# Exploring a minibinder interface on a nucleotidyltransferase domain

The target is a polymerase beta nucleotidyltransferase domain-containing protein from the Bacteroidota/Chlorobiota group, or possibly one domain of it. The binder is a 70-residue minibinder with three helices.

Target: MSDPYASYRATMRRRGEQARREQERRRRRARTTARRVAAYLRRTYGADRVVLFGSIAGEEIPLGPRSDIDLAVWGLDAADYFEAVARVQDEAAPFPVDLVRIEQCPESLRNVIQREGREL

Starting binder: MTEFERRLRERIARSSPRLSPEEQEEVFRLILRFAEAHDRAARAGLRNVFRTPRGREALRVLREFLRRAR

Predicted structure:
């Protein structure tokens, strides 16, 4: 005698496990990419410090299919910023990158970065 | 010419030697428009201009120029 609720529960558990594994793999790839972009910023633009924040930095925030890599950077010259924004998009593909100079960011965002950021 | 503008011209010339002088000037003007828009957005408390439709198009054009300049 089959239990249709048992089969349904087993299916839902498998789908949940797959979703968690997919989230973990995507977060891992994004963090690896973020470290590569940070190294690029230091090497090419002389950046002093790069911090990952936002959804990729956390472990509890579900990732969307278009979650950005959010980076705060110290020591990136204002004259270099726009070129750097453009070039990091290519370095990080297929992940979109949101790059913020700490020297020119809203105080509320600076507080988020200080509270939740991870040094790269 | 401001100090920012002078440094920007120096950066473009150094990083994009394969662009013609006319192309370098076009990149310079594009970045100046971005910088002005970014300053306005920052004063209004907004994070960045690259996600607006106009900003995404300008970023696409800038990426294209920089790829040719490598």
């Amino acid at each position: 005698m089959s239990d249709p609720y048992a089969s349904y529960r087993a299916t839902m558990r498998r789908r949940g496990e797959q979703a968690r594994r997919e989230q973990e793999r995507r977060r891992r790839r994004a963090r690896t990419t973020a470290r590569r972009v940070a190294a690029y910023l230091r090497r090419t633009y002389g950046a002093d410090r790069v911090v990952l924040f936002g959804s990729i930095a956390g472990e509890e925030i579900p990732l969307g299919p278009r979650s950005d890599i959010d980076l705060a950077v110290w020591g990136l010259d204002a004259a270099d910023y726009f070129e750097a924004v453009a070039r990091v998009q290519d370095e990080a593909a297929p992940f979109p990158v949101d790059l913020v100079r700490i020297e020119q960011c809203p105080e509320s965002l600076r507080n988020v970065i200080q509270r939740e950021g991870r040094e790269l | 010419m401001t100090e920012f503008e002078r440094r920007l011209r120096e950066r473009i010339a150094r990083s994009s030697p394969r662009l013609s002088p006319e192309e370098q000037e076009e990149v310079f003007r594009l970045i100046l428009r971005f910088a002005e828009a970014h300053d306005r957005a920052a004063r209004a408390g907004l994070r960045n201009v690259f996600r607006t439709p106009r900003g995404r198009e300008a970023l696409r054009v800038l990426r294209e120029f920089l790829r040719r300049a490598r």

The site centres on a target helix that offers the hydrophobic Tyr81, Phe82, Val85 and Ala86, bordered by the acidic Asp77, Asp80, Glu83 and Asp90. Binder helices 2 and 3 cover the hydrophobic part, and helix 1 lies by the start of the target helix. The binder loop after helix 2 reaches another acidic patch, target Asp68, Asp70 and Asp98.

Every structure and binding outcome here is computed, not measured. Each variant adds mutations to the best binder so far, called the incumbent.

## The edges of the interface

Is the binder predicted to be worse after Ala37 to Leu, Arg54 to Glu and Ala58 to Leu?

Prediction: No, it binds better, and this variant becomes the incumbent. Position 37 in helix 2 and positions 54 and 58 in helix 3 make no lasting target contact before or after, though neighbouring binder Leu59 now reaches target Gln89. The mutations may help the binder's own helices settle together, but their separate contributions are unknown.

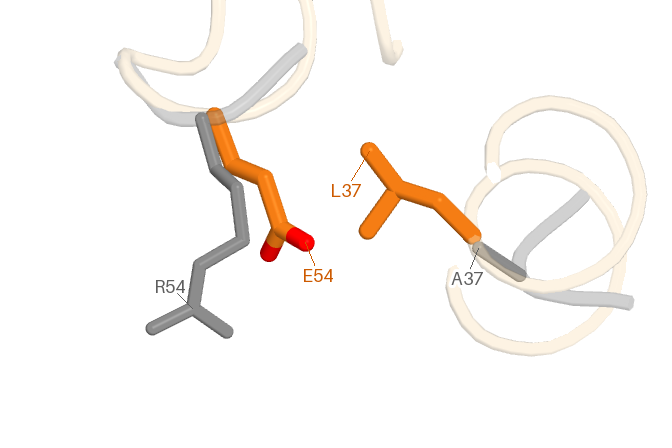
Ala37 to Leu and Arg54 to Glu, with old side chains gray and new ones orange; target residues, blue in close-ups, are too distant to appear. These views use one predicted model apiece and draw its polar contacts as dashes; the text goes by what most predictions agree on, which may be fewer bonds.

Is the variant with Arg51 to Asn and Arg70 to Ser predicted to be the better binder?

Prediction: No, comparable, so the incumbent stays. In the binder loop, Asn51 gives up a salt bridge to target Asp68. At the binder's tail, Ser70 loses a hydrogen bond to target Tyr40 but also removes a positive charge from beside target Arg87. These effects may cancel, or each may matter little.

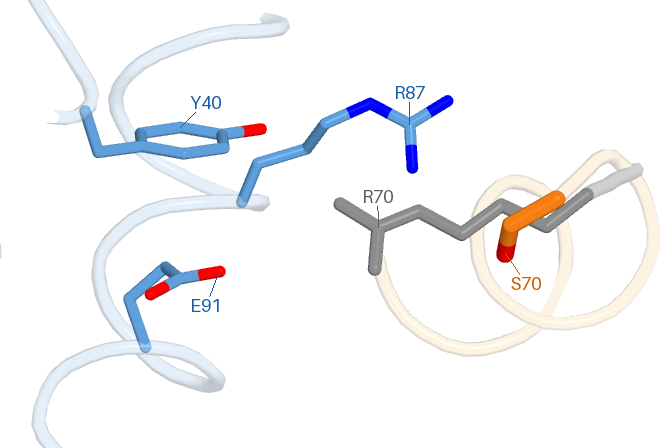
Arg70 to Ser, with target Tyr40, Arg87 and Glu91.

## Helices 2 and 3 over the hydrophobic patch

With His38 to Ala and Leu59 to Tyr, is predicted binding tightened or loosened?

Prediction: Greatly loosened. Binder His38, in helix 2, rests against target Tyr81 and Phe82, whereas the small alanine only grazes target Gln104. In helix 3, Tyr59 keeps target Val85 and Ala86 but loses Gln89. Binder Ala35 also leaves target Phe82. Uncovering those aromatic rings is a plausible cost, and new contacts from binder Asp39 and Arg47 apparently cannot compensate.

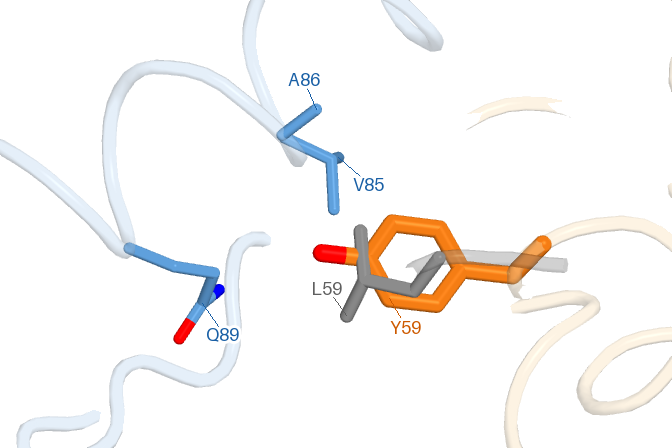
Leu59 to Tyr, with target Val85, Ala86 and Gln89.

Is the binder expected to be worse than the incumbent after Arg33 to Leu, His38 to Pro and Arg40 to Pro?

Prediction: Yes, far worse, with no reliable placement on the target. Of these helix 2 residues, only His38 had steady contacts, with target Tyr81 and Phe82. Proline cannot donate the backbone hydrogen bond a helix needs, so damage to helix 2 is a likely cause.

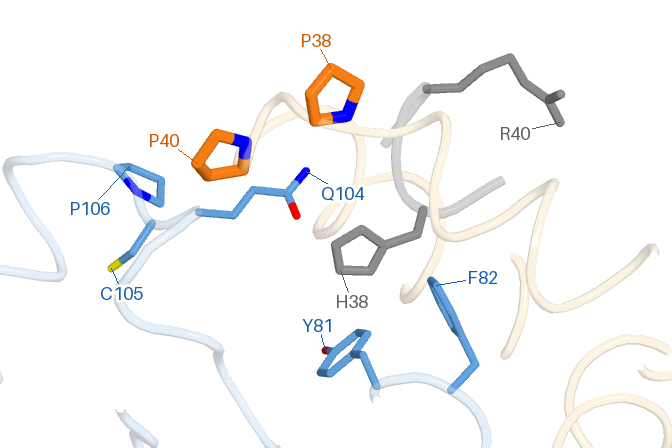
His38 to Pro and Arg40 to Pro, overlaid on the earlier pose near target Tyr81, Phe82 and Gln104.

Is the Asp39 to Pro variant predicted to be the better binder?

Prediction: No, far worse, and again its position on the target is uncertain. Binder Asp39 only brushes target Gln104 in the incumbent, so there is little contact to lose. That points to the backbone: one proline probably distorts helix 2 enough to displace the side chains it presents.

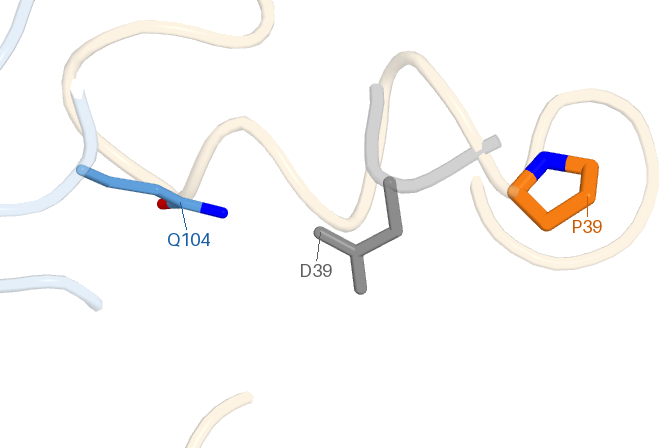
Asp39 to Pro, overlaid on the earlier pose beside target Gln104.

Do Arg11 to Ala, Arg51 to Pro and Leu59 to Phe tighten or loosen modelled binding?

Prediction: They loosen it greatly. The binder loses salt bridges from Arg11, in helix 1, to target Asp80 and from Arg51 to target Asp68, although its Arg14 takes over the former. Phe59 touches the same target residues as leucine did, but binder Phe50 comes off target Val85. The larger ring or the rigid proline may be shifting the loop.

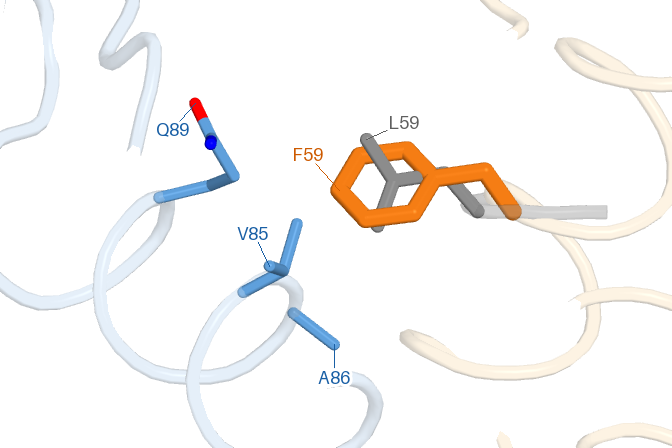
Leu59 to Phe, with target Val85, Ala86 and Gln89.

Do Phe34 to Tyr and His38 to Tyr make for a worse predicted binder?

Prediction: Yes, it binds worse. Both helix 2 positions still meet target Phe82, and position 38 keeps target Tyr81, so the contacts do not explain the decline. One possibility is that the hydroxyl added at position 34 is costly to bury.

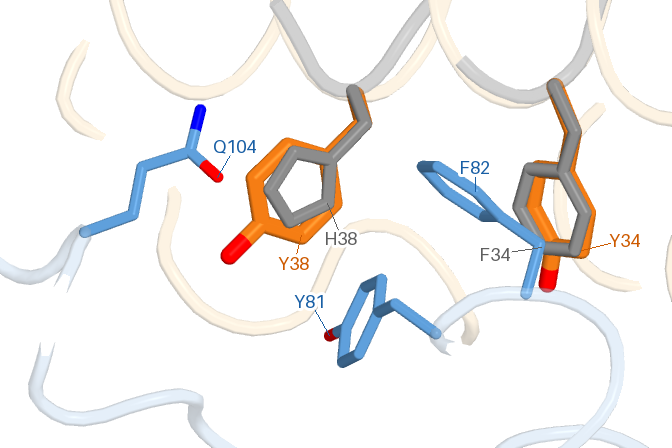
Phe34 to Tyr and His38 to Tyr, with target Tyr81, Phe82 and Gln104.

## The acidic borders and the loops

Is the variant with Arg11 to Lys, His38 to Tyr and Arg51 to His predicted to bind better?

Prediction: No, about the same. Binder Lys11 preserves the salt bridge to target Asp80 and adds one to Asp77, while binder His51 holds target Asp68 by a hydrogen bond instead of a salt bridge. Tyr38 covers the same target rings as histidine. Tyrosine there seems tolerable, at least in this company.

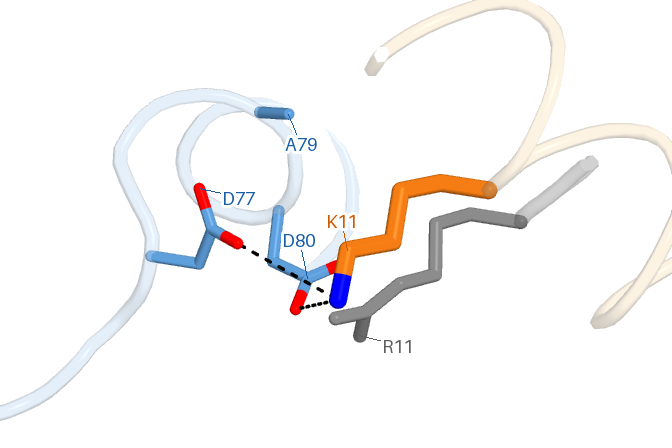
Arg11 to Lys, with target Asp77, Ala79 and Asp80.

With Phe34 to Trp, Arg47 to Phe and Arg67 to Lys, is computed binding tighter or looser?

Prediction: Looser, by the look of it. Binder Trp34 extends beyond target Phe82 to Val85. In the binder loop, Phe47 lies against target Pro106 and Leu109 but forfeits arginine's salt bridges to target Asp70 and Asp98. Lys67, in helix 3, lets go of target Asp90. The lost charge pairing may outweigh the added hydrophobic contact.

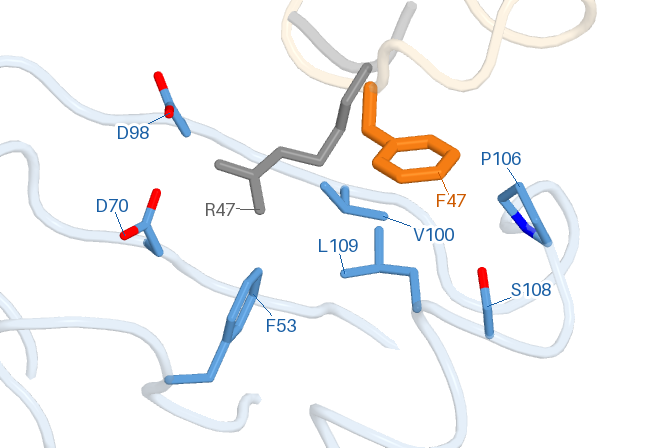
Arg47 to Phe, with target residues including Asp70, Asp98, Pro106 and Leu109.

Is the binder predicted to be worse after Arg7 to Tyr, Ser15 to Asn and Phe34 to Trp?

Prediction: No, it binds about the same. In helix 1, Tyr7 trades a salt bridge with target Asp77 for a hydrogen bond, and Asn15 bonds to target Asp80 as well as Glu83. Binder Trp34 spreads from target Phe82 onto Val85 and Ala86, as binder Leu59 leaves Val85. Contacts seem redistributed without net gain, and tryptophan can apparently fit here.

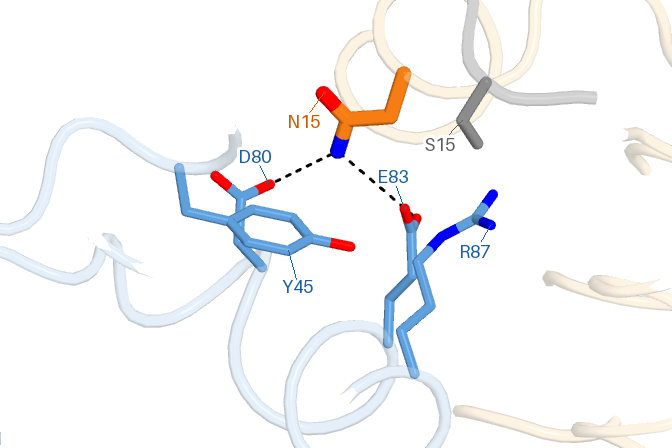
Ser15 to Asn, with target Tyr45, Asp80, Glu83 and Arg87.

Is the Pro17 to Ala variant predicted to be the better binder?

Prediction: Yes, better, and Ala17 joins the incumbent. This position sits in the loop after helix 1, where neither residue has a steady target contact, so the interface offers no direct explanation. Alanine allows more backbone conformations than proline and may let the binder's helices sit more comfortably.

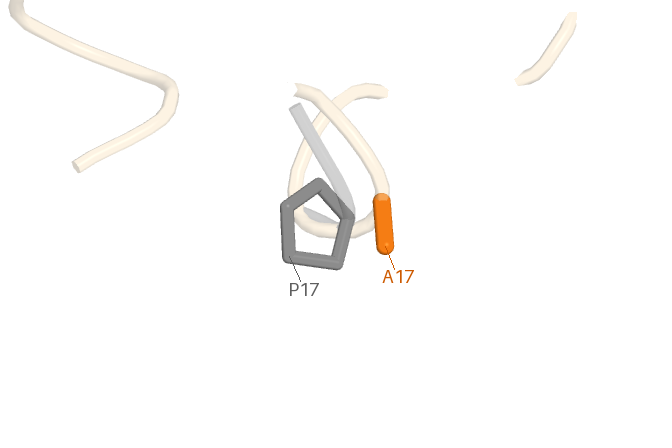
Pro17 to Ala, with no target residue near enough to draw.

## Around target Phe82 and its flanks

With Phe34 to Ile and His38 to Phe, is predicted binding tightened or loosened?

Prediction: Greatly loosened, with no dependable bound arrangement to inspect. The original pair covers target Phe82, with His38 also on target Tyr81. Isoleucine branches close to the backbone and phenylalanine lacks histidine's polar atoms, so shape or polarity could be responsible. Hydrophobicity alone seems insufficient.

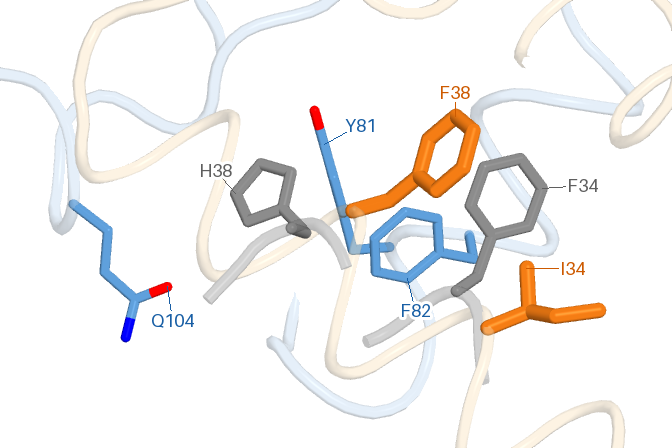
Phe34 to Ile and His38 to Phe, with target Tyr81, Phe82 and Gln104.

Is the binder expected to be worse than the incumbent after Arg51 to Lys?

Prediction: No, it binds about the same, and arginine stays. Lysine keeps this loop position's positive charge and its salt bridge to target Asp68. Since an earlier variant drops that bridge at no evident cost, the position looks permissive.

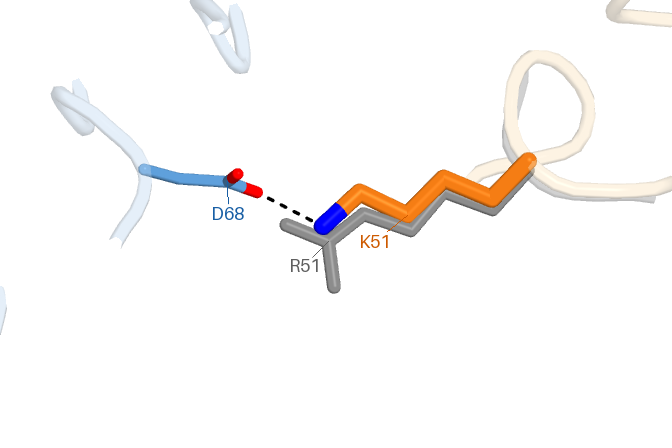
Arg51 to Lys, beside target Asp68.

Is the variant with Phe4 to Ile, His38 to Tyr and Arg70 to Lys predicted to be better?

Prediction: No, worse. Ile4, in helix 1, still meets target Ala78 and Ala79, and Tyr38 retains target Tyr81 and Phe82. Binder Lys70 remains near the like-charged target Arg87 but loses the salt bridge that this incumbent makes to target Glu91. The smaller side chain at position 4 might contribute, but no mutation can be singled out.

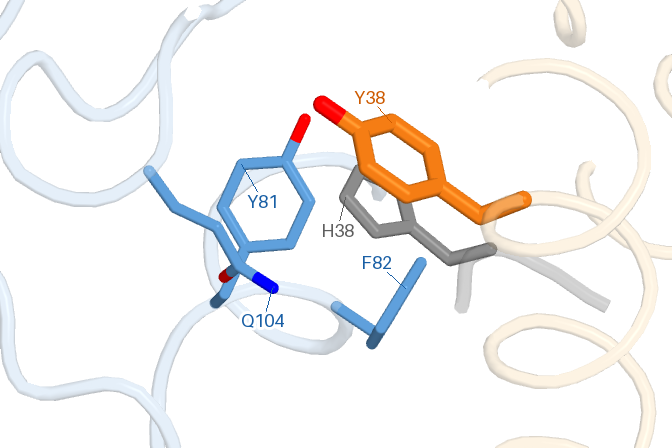
His38 to Tyr, with target Tyr81, Phe82 and Gln104.

Do Leu8 to Phe, Ser15 to Thr and Phe34 to Leu tighten or loosen modelled binding?

Prediction: They appear to loosen it. In helix 1, Phe8 only skims target Ala79, as leucine did, and Thr15 loses serine's hydrogen bond to target Glu83. Binder Leu34 stays on target Phe82. The missing bond or a poorer fit at position 34 could be the cost, despite new polar contacts from the binder loop to target Asp98.

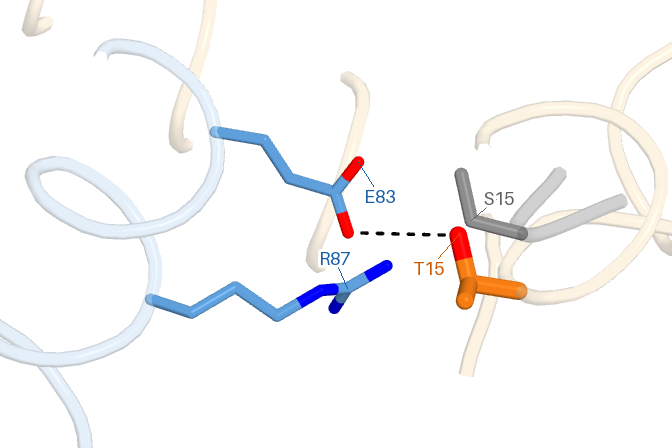
Ser15 to Thr, with target Glu83 and Arg87.

Is the binder predicted to be worse after Phe34 to Met and His38 to Arg?

Prediction: No, it binds better, and both mutations pass into the incumbent. Binder Met34 keeps contact with target Phe82. Arg38 gives up target Tyr81 but stays against Phe82 and adds a hydrogen bond to target Gln104. Binder Leu62 now reaches the Phe82 ring too. The flexible new side chains may mould around that ring while arginine's tip finds a polar partner, though the credit belongs to the pair.

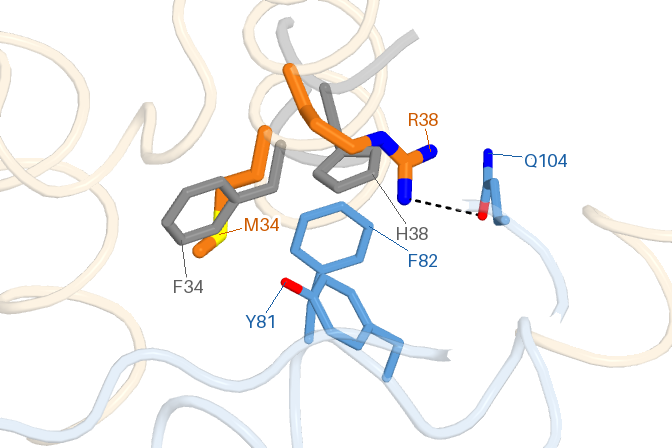
Phe34 to Met and His38 to Arg, with target Tyr81, Phe82 and Gln104.

## Helix 3 and the loop before it

Is the variant with Ser15 to Asn, Leu59 to Trp and Arg70 to Glu predicted to be better?

Prediction: No, far worse. Binder Asn15 keeps the hydrogen bond to target Glu83, and Glu70 turns a like-charge encounter with target Arg87 into a salt bridge. Binder Trp59, however, leaves target Gln89 for Phe82, while binder Arg38 moves from that ring to target Tyr81. Binder Arg56 also ends up near the similarly positive target Arg66. Crowding by tryptophan is a plausible cause, consistent with the other variants carrying a ring at position 59.

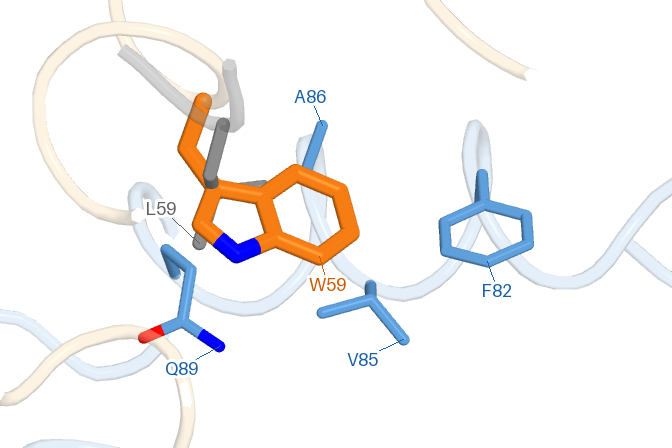
Leu59 to Trp, with target Phe82, Val85, Ala86 and Gln89.

With Arg47 to Lys, is predicted binding tightened or loosened?

Prediction: Seemingly neither, so arginine stays. Binder Arg47 pairs with target Asp70 and Asp98 and leans on Leu109, whereas lysine holds no steady contact. Those salt bridges therefore look dispensable, which weakens the earlier explanation for the Phe47 variant. A positive charge near the acidic patch may be enough, or that variant's other mutations may have caused its decline.

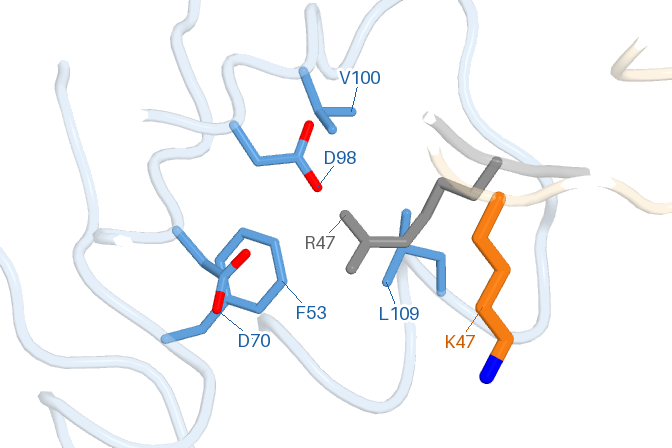
Arg47 to Lys, with target Phe53, Asp70, Asp98, Val100 and Leu109.

## The whole interface

The best design carries Pro17 to Ala, Phe34 to Met, Ala37 to Leu, His38 to Arg, Arg54 to Glu and Ala58 to Leu. It is predicted to bind far better than the starting binder, with a confidently modelled interface.

Final binder: MTEFERRLRERIARSSARLSPEEQEEVFRLILRMAELRDRAARAGLRNVFRTPEGRELLRVLREFLRRAR

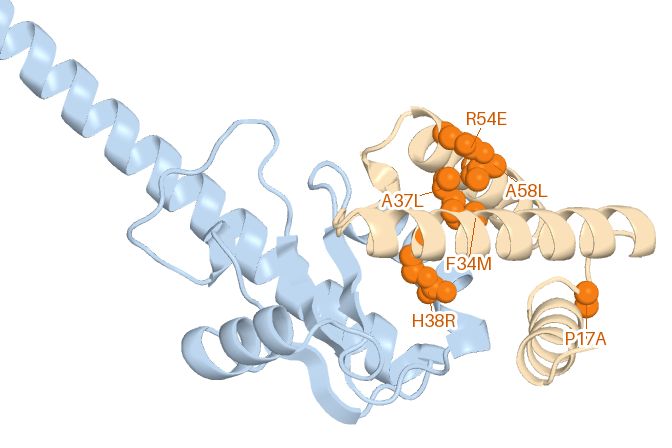
The final complex, with the target pale blue, the binder pale orange and side chains that differ from the start as orange spheres.

The predictions favor a snug enclosure of target Phe82 by binder Ile31, Met34, Ala35, Arg38, Phe50 and Leu62. The best pairing tried at 34 and 38 is a flexible hydrophobic side chain with a long, polar-tipped one that reaches target Gln104. Over target Val85 and Ala86, they favor leucine at binder position 59.

Around that core, the favored design meets target acids with positive charges and hydrogen bond donors: binder Arg7 and Arg11 at target Asp77 and Asp80, Ser15 at target Glu83, and Arg63 and Arg67 at target Asp90. Binder positions 47 and 51 each accept lysine. Positions outside the interface also deserve attention, as Ala17 shows.

The predictions argue against proline in helix 2 and against combining Ile34 with Phe38. They also discourage aromatic side chains at binder position 59, although these are only ever tried alongside other mutations.